A lone methionine interrupts a run of alanines in one helix of the target, a DUF5659 domain-containing protein from Geobacteraceae. This helix and the nearby N-terminal strand form most of the site for a 124-residue nanobody. Structures and effects on binding are all computational judgments, drawn from how a structure prediction model rated each interface, and none is measured.

Target: MRTEDIDLAAAIVASTGHQPTLSKTPSRHLQTFTFPDDAPIMAAAARFASGELVISAKHLLSCRSMLYRQMRGAR

Starting nanobody: QVQLQESGGGLVQAGGSLRLSCATSTHIDSFFFFAWFRQAPGKEREFVAVLIASGSQRDYANSVKNRFTISRDNAKNTVYLQMNSLKPEDTAVYYCAAVRSSYFFSSGPKDMNWGQGTQVTVSS

Predicted structure:
């Protein structure tokens, strides 16, 4: 499963603990988050997409900040 | 456009069993995954189960684990939800949903195809 949406990626990390791999597509100017095609990851994605995912706001924001830093790479 | 039609809902006594069907307009293998959701009156919609279309991987909400089983019949283009040991708390409208692509531009509801729902009522 692949997404350019950091909010979805953070929701998957926060709810499952699975880390994505990052890749960059020059033609799209966006980084892509890739997760395994595993049922727990799809369950997290489905919950987030339907507006049903309930998790700690601090935990979600921490995961999102971590992914954002990874997108920016090392300085 | 994909069409999903749920059926098999009804009234059942607590401890009973019921099987829901979700008929699709195309082959099961053309999808990425299927999911069941439910919504009780006055409550938020709740995830129930997921099935990866390209394999046999499944996952369930903790509230239904070991009681519900998601499955498919490719010849009939149908996904099932077998519900055993039903409780009054399982009373809800059950929705089938499907996702066609493993690539998500957005995480919003527009990436999921939804059925119209089927009512399940479990009496004590």

Numbering runs sequentially along each chain, without an antibody scheme. Every mutation is in the nanobody, and each variant is compared with the parent, the best design up to that point. At the outset, CDR1, CDR2 and framework side chains lie along the target helix around Met42, while CDR3 runs beside the target strand at Arg2.

The CDR2 mutation p.Asp59Val is predicted to destabilize the complex severely. Asp59 rests against target Ala39 and Pro40 at the start of the helix, and with valine the model finds no reliable binding pose. A hydrophobic group might seem to suit those neighbors, but this rim position may need to stay polar.

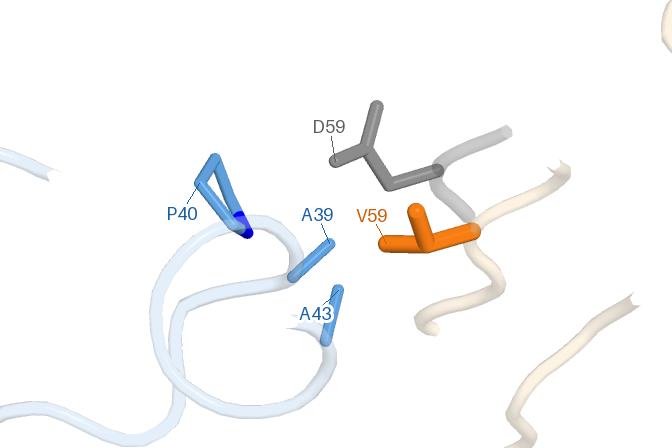
The site of p.Asp59Val with target Ala39, Pro40 and Ala43, showing the old side chain in gray, the new one in orange and target residues in blue. In every panel, a dashed line is a polar contact in that particular model; the text follows the consensus of the predictions, so the two can differ.

With p.Ser102Gly in CDR3, predicted affinity is lower. Ser102 makes a main-chain hydrogen bond with target Arg2, which glycine only grazes, and neighboring Tyr103 loses its hold on target Glu4. Glycine has the same backbone bonding groups, so added loop flexibility is a plausible cause.

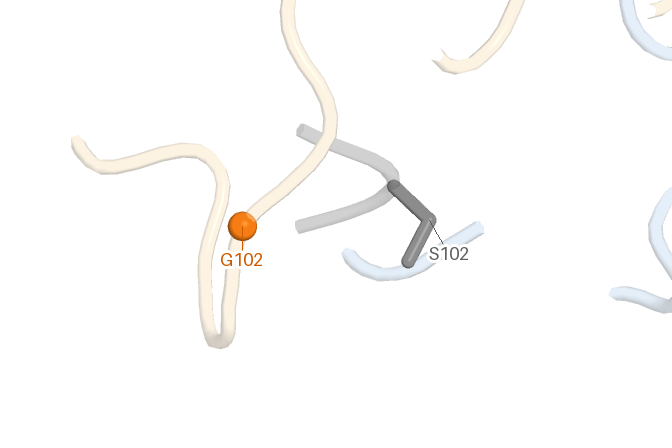
The site of p.Ser102Gly, with the old binder laid onto the new pose and no target residue near enough to draw.

The variant p.Ser106Tyr scores level with the parent and is not kept. Serine and tyrosine both merely brush target Asp5, so the ring appears to find no surface to cover.

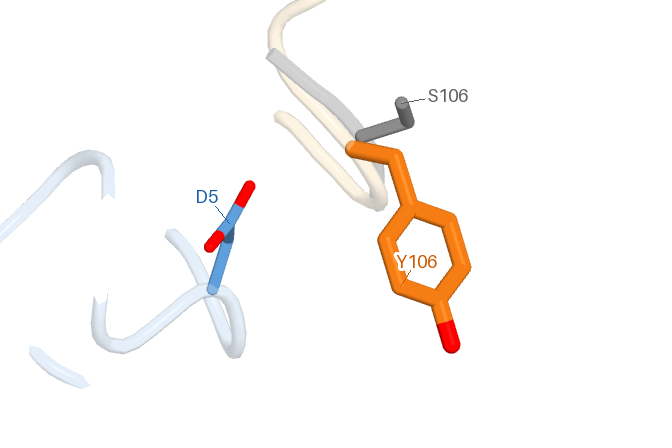
The mutation p.Ser106Tyr beside target Asp5.

Together, p.Arg58Trp + p.Met112Val are predicted to bind worse. Nanobody position 58 stays marginal to target Ala39, while Val112 settles on target Ala46, which methionine only skimmed. Elsewhere, nanobody Phe37 trades target Ser50 for Arg47, and Val50 and Ile52 of CDR2 each give up a contact with the helix. Neither mutation can be blamed separately.

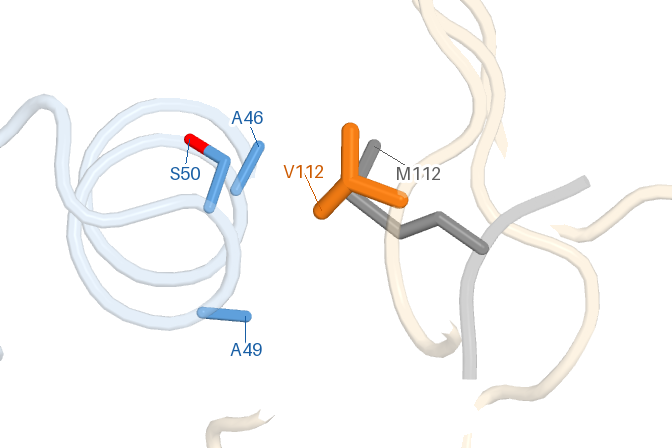
The mutation p.Met112Val with target Ala46, Ala49 and Ser50.

Predicted affinity is essentially unchanged by p.Tyr103Asn, and the parent stays. Tyrosine lies against target Arg2 and Glu4 and hydrogen-bonds to the latter, whereas asparagine hardly reaches Arg2. Nanobody Phe104 also loses contacts with target Met1 and Thr3. Evidently some modelled contacts along this strand are dispensable.

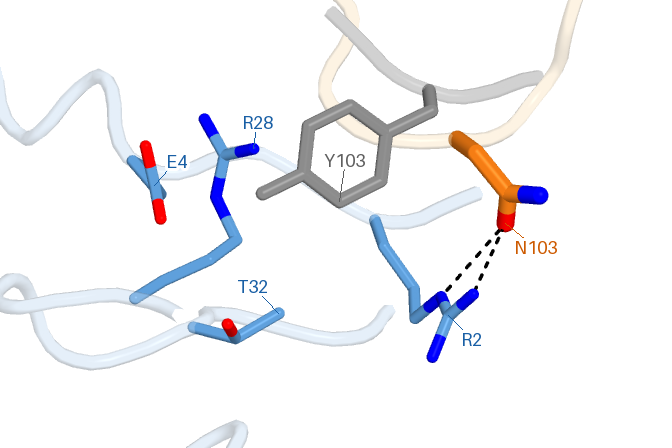
The mutation p.Tyr103Asn among target Arg2, Glu4, Arg28 and Thr32.

The pair p.Phe32Trp + p.Ile52Val is predicted to stabilize the complex and becomes the parent. In CDR1, Trp32 keeps phenylalanine's contacts with target Met1 and Met42 but leaves Asp37. In CDR2, Val52 picks up that aspartate while retaining target Ala39 and Met42. Nanobody Val50 shifts from target Ala39 to Met42, and framework Arg45 gains a hydrogen bond to the backbone of target Ser50, although nanobody Ser102 loses its bond to target Arg2. A larger ring and a smaller aliphatic group may fit better around the pliable methionine, but their contributions cannot be separated.

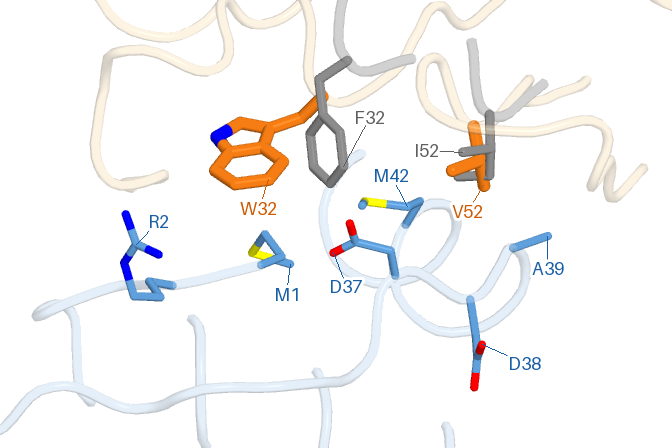
The mutations p.Phe32Trp + p.Ile52Val with target Met1, Arg2, Asp37, Asp38, Ala39 and Met42.

In CDR3, p.Ser107Leu scores below this parent. Serine hydrogen-bonds to target Asp5, and leucine exchanges that bond for nonpolar contact with target Leu8. In this pose the trade appears unfavorable.

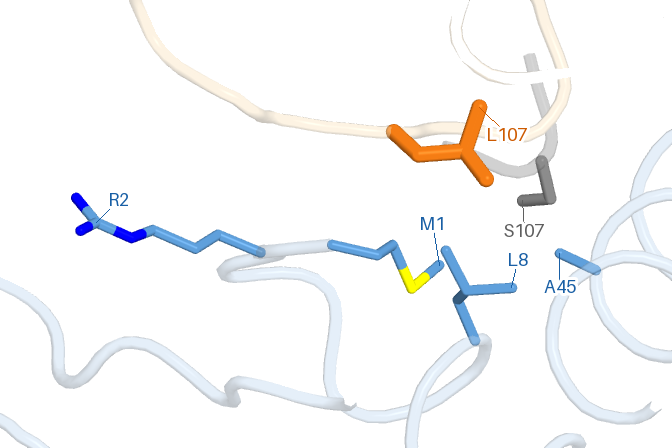
The mutation p.Ser107Leu with target Met1, Arg2, Leu8 and Ala45, the old binder laid onto the new pose.

Predicted affinity falls steeply with p.Val50Ala. The valine sits on target Met42 and Ala43, and its truncation leaves no dependable pose. Its two methyl groups probably fill space that the target's short alanine cannot.

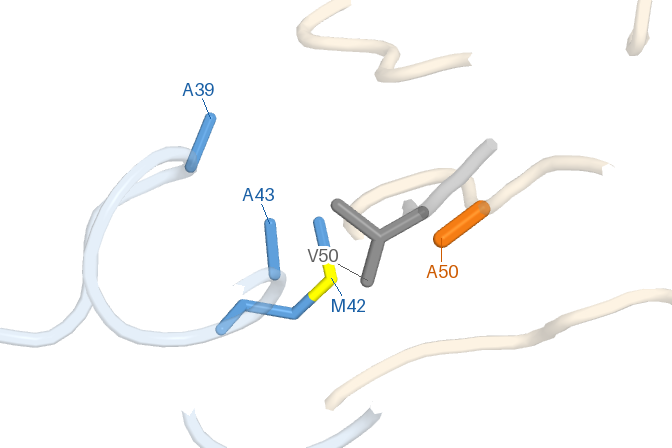
The mutation p.Val50Ala facing target Ala39, Met42 and Ala43.

The variant p.Ser107Phe is predicted to bind about as well as the parent and is set aside. Phenylalanine hydrogen-bonds to target Asp5 through its backbone and spreads over target Leu8, Ala45 and Ala49. The position can therefore accept bulk, though the added contact brings no net benefit.

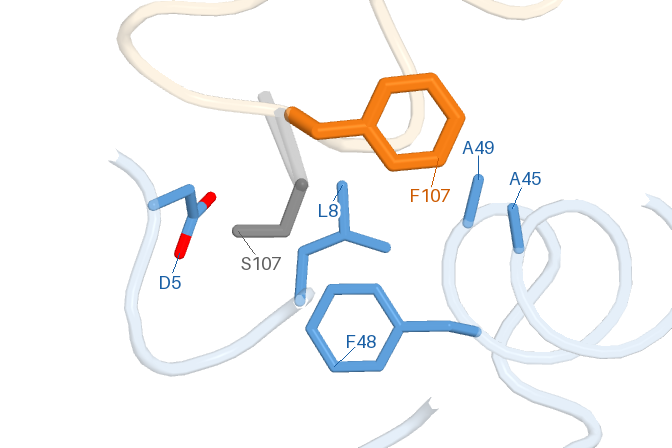
The mutation p.Ser107Phe among target Asp5, Leu8, Ala45, Phe48 and Ala49.

With p.Gly55Thr, predicted affinity is higher, and the mutation is carried forward. The CDR2 glycine has no persistent partner, whereas threonine leans on target Asp37 and hydrogen-bonds to its backbone. A short side chain bearing both a hydroxyl and a methyl seems well matched to this polar loop. Elsewhere, nanobody Met112 gains contact with target Ser50, and nanobody Phe47 loses a backbone bond to target Glu52.

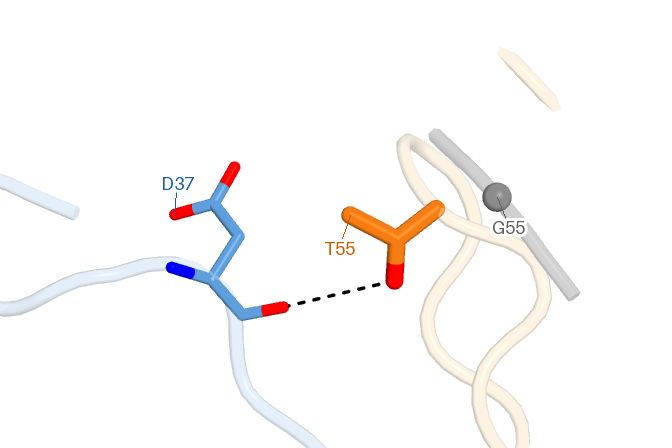
The mutation p.Gly55Thr next to target Asp37.

The mutation p.Val50Tyr is predicted to destabilize the complex greatly. The valine's contacts with target Met42 and Ala43 again give way to an unresolved pose. Taken with the alanine variant, this suggests a space of narrowly defined size, which tyrosine overfills.

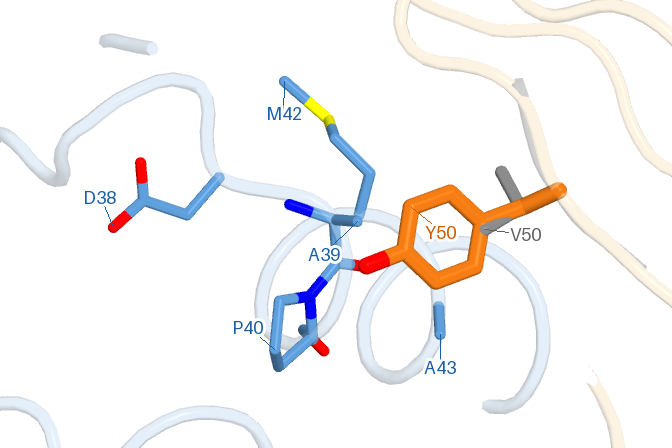
The mutation p.Val50Tyr with target Asp38, Ala39, Pro40, Met42 and Ala43, the variant laid onto the earlier design's pose.

The CDR3 variant p.Phe105Gly is predicted to bind worse. Phe105 lay against target Arg28 in the starting design, but in the current parent it nestles among target Met1, Leu8 and Ala45 and pairs its backbone with Arg2, much as nanobody Phe104 originally did. Glycine maintains none of this, and framework Arg45 also loses a salt bridge to target Glu52.

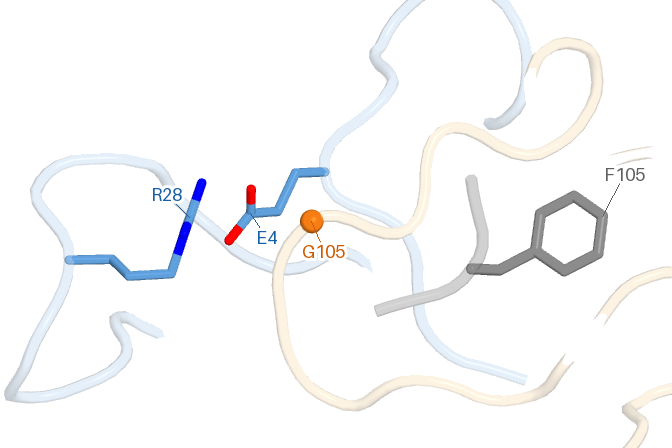
The mutation p.Phe105Gly with target Glu4 and Arg28, the old binder laid onto the new pose.

At the same position, p.Phe105Asn scores far below the parent. Asparagine abandons the hydrophobic patch and the backbone bond, ending up loosely beside target Glu4 and Arg28, while nanobody Phe104 loses target Arg2 and Glu4. A polar amide is presumably a poor partner for methionine, leucine and alanine.

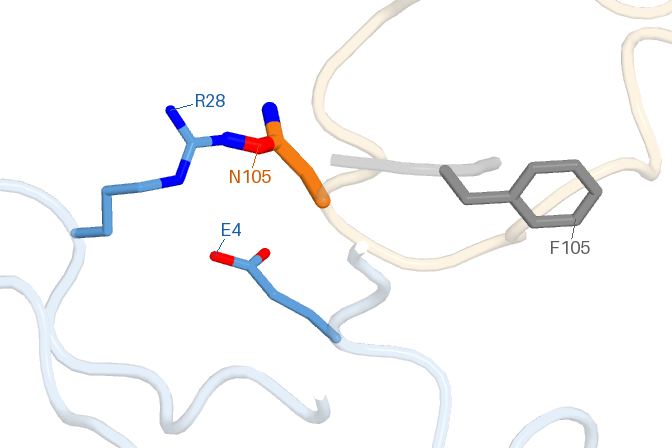
The mutation p.Phe105Asn with target Glu4 and Arg28, the old binder laid onto the new pose.

Predicted affinity is also lower for p.Phe105Leu. Leucine lies against target Arg28 instead of entering the patch, and the backbone bond to target Arg2 disappears. Hydrophobicity alone seems insufficient, and the broad, flat ring may be what holds the loop in place.

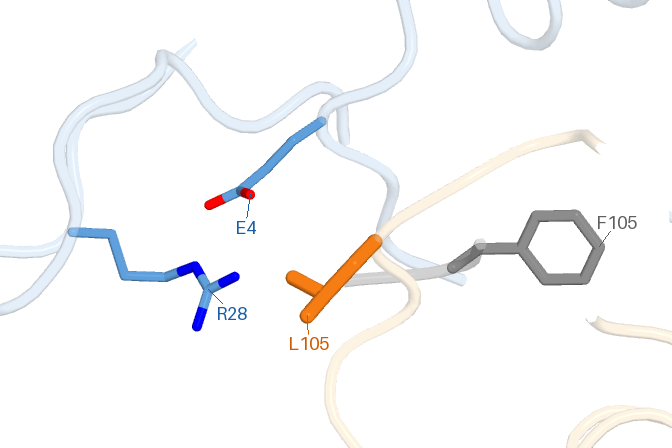
The mutation p.Phe105Leu with target Glu4 and Arg28, the old binder laid onto the new pose.

The conservative p.Val99Ile is predicted to bind better and joins the parent. Valine at this CDR3 position has no lasting target contact, and isoleucine only just reaches target Ala49. So faint a contact does not explain the gain, which might instead come from packing within the nanobody.

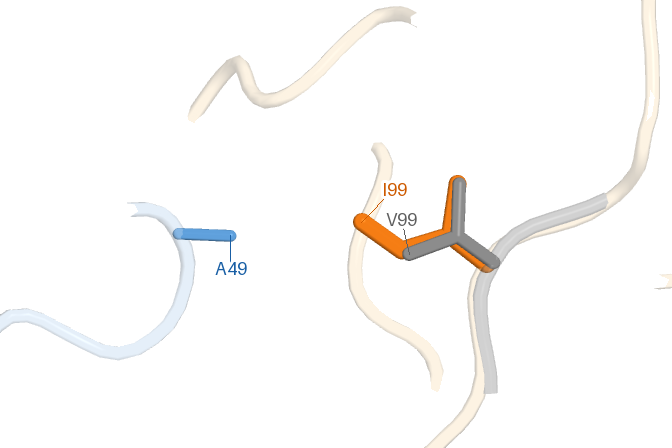
The mutation p.Val99Ile near target Ala49.

The double mutation p.Phe105Gly + p.Ser106Gly is predicted to destabilize the complex. Nanobody position 106 has no stable partner before or after, while position 105 loses target Met1, Leu8, Ala45 and the bond to Arg2. Nanobody Trp32, Phe33 and Phe47 add contacts, but framework Arg45 loses its bond to target Ser50.

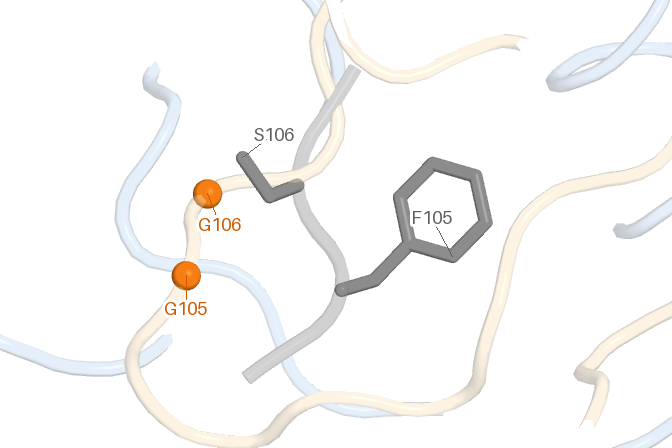
The sites of p.Phe105Gly + p.Ser106Gly, with the old binder laid onto the new pose and no target residue within drawing range.

Alone in this parent, p.Phe105Gly gives a much lower predicted affinity. The ring's contacts vanish again, and nanobody Tyr103 loses its backbone bond to target Arg2 while Phe104 slips off the same residue. Removing the phenylalanine is thus enough to incur a penalty, though the contacts do not show why the double glycine fares less badly.

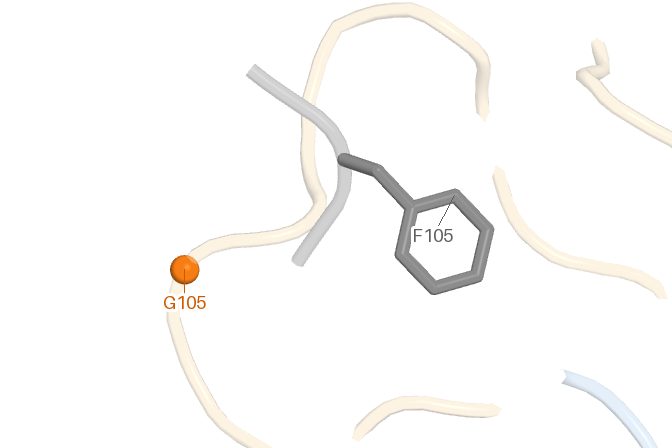
The site of p.Phe105Gly, with the old binder laid onto the new pose and no target residue close enough to show.

Introduced into the current parent, p.Ser107Leu is predicted to bind far worse. Serine here only skirts the target, whereas leucine contacts target Leu8 and Ala49 and hydrogen-bonds to Asp5 through its backbone. Meanwhile nanobody Tyr103 loses its backbone bond to target Arg2, and Phe104 loses target Arg2 and Thr3. Since phenylalanine was tolerated in an earlier parent, leucine's branched shape may matter more than its size.

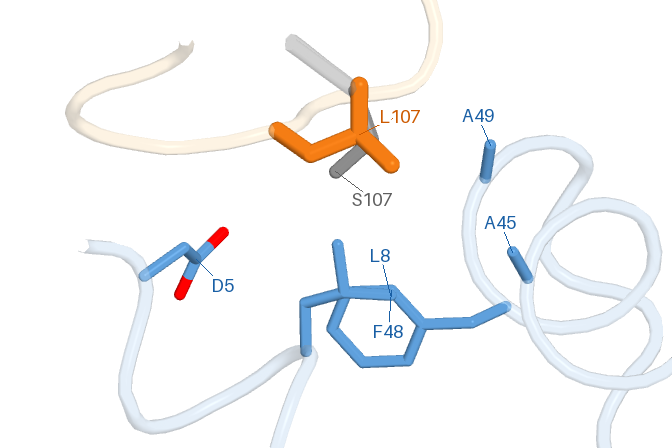
The mutation p.Ser107Leu among target Asp5, Leu8, Ala45, Phe48 and Ala49.

The variant p.Ser102Asp scores below the parent. Neither side chain holds a target contact, yet nanobody Tyr103 parts from target Arg2 and Phe104 from target Thr32. As with glycine at this position, the effect may be indirect, through the conformation of CDR3.

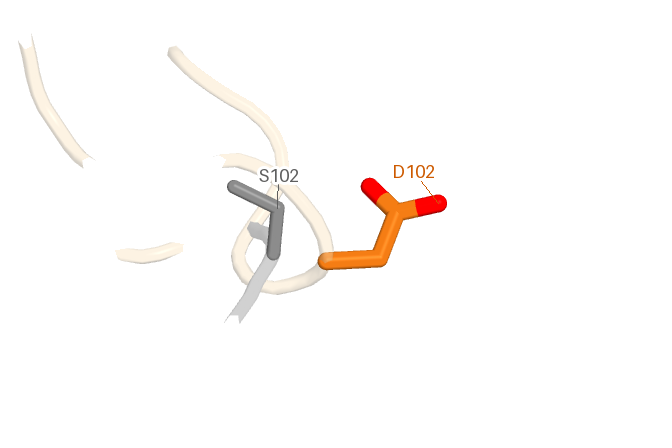
The site of p.Ser102Asp, with no target residue near enough to draw.

The best design overall carries p.Phe32Trp + p.Ile52Val + p.Gly55Thr + p.Val99Ile. Its interface is modelled with confidence, and it is predicted to bind far better than the starting nanobody.

Final nanobody: QVQLQESGGGLVQAGGSLRLSCATSTHIDSFWFFAWFRQAPGKEREFVAVLVASTSQRDYANSVKNRFTISRDNAKNTVYLQMNSLKPEDTAVYYCAAIRSSYFFSSGPKDMNWGQGTQVTVSS

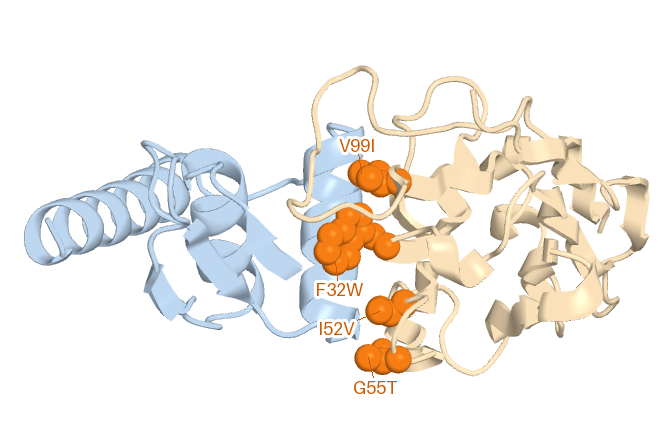
The whole final complex, with the target in pale blue, the nanobody in pale orange and the side chains that differ from the start as orange spheres.

For this target, the predictions favor closely sized hydrophobic groups along the helix. Nanobody Trp32, Val50 and Val52 surround target Met42, with valine preferred at position 50 over both a smaller and a larger residue. Phe33, Phe37, Phe47, Met112 and Trp114 of the nanobody cover the rest of the helix, though none was varied alone. The other anchor is nanobody Phe105, with its ring against target Met1, Leu8 and Ala45 and its backbone paired with target Arg2.

At the rim, the predictions favor polar side chains, namely nanobody Thr55 against target Asp37 and Asp59 beside target Ala39. In CDR3 they favor isoleucine at 99 and serine at 102, while positions 103 and 106 tolerated the single mutations tried. The changes to avoid are resizing Val50, replacing Phe105 with a small, polar or aliphatic residue, and placing valine at 59, leucine at 107, or glycine or aspartate at 102.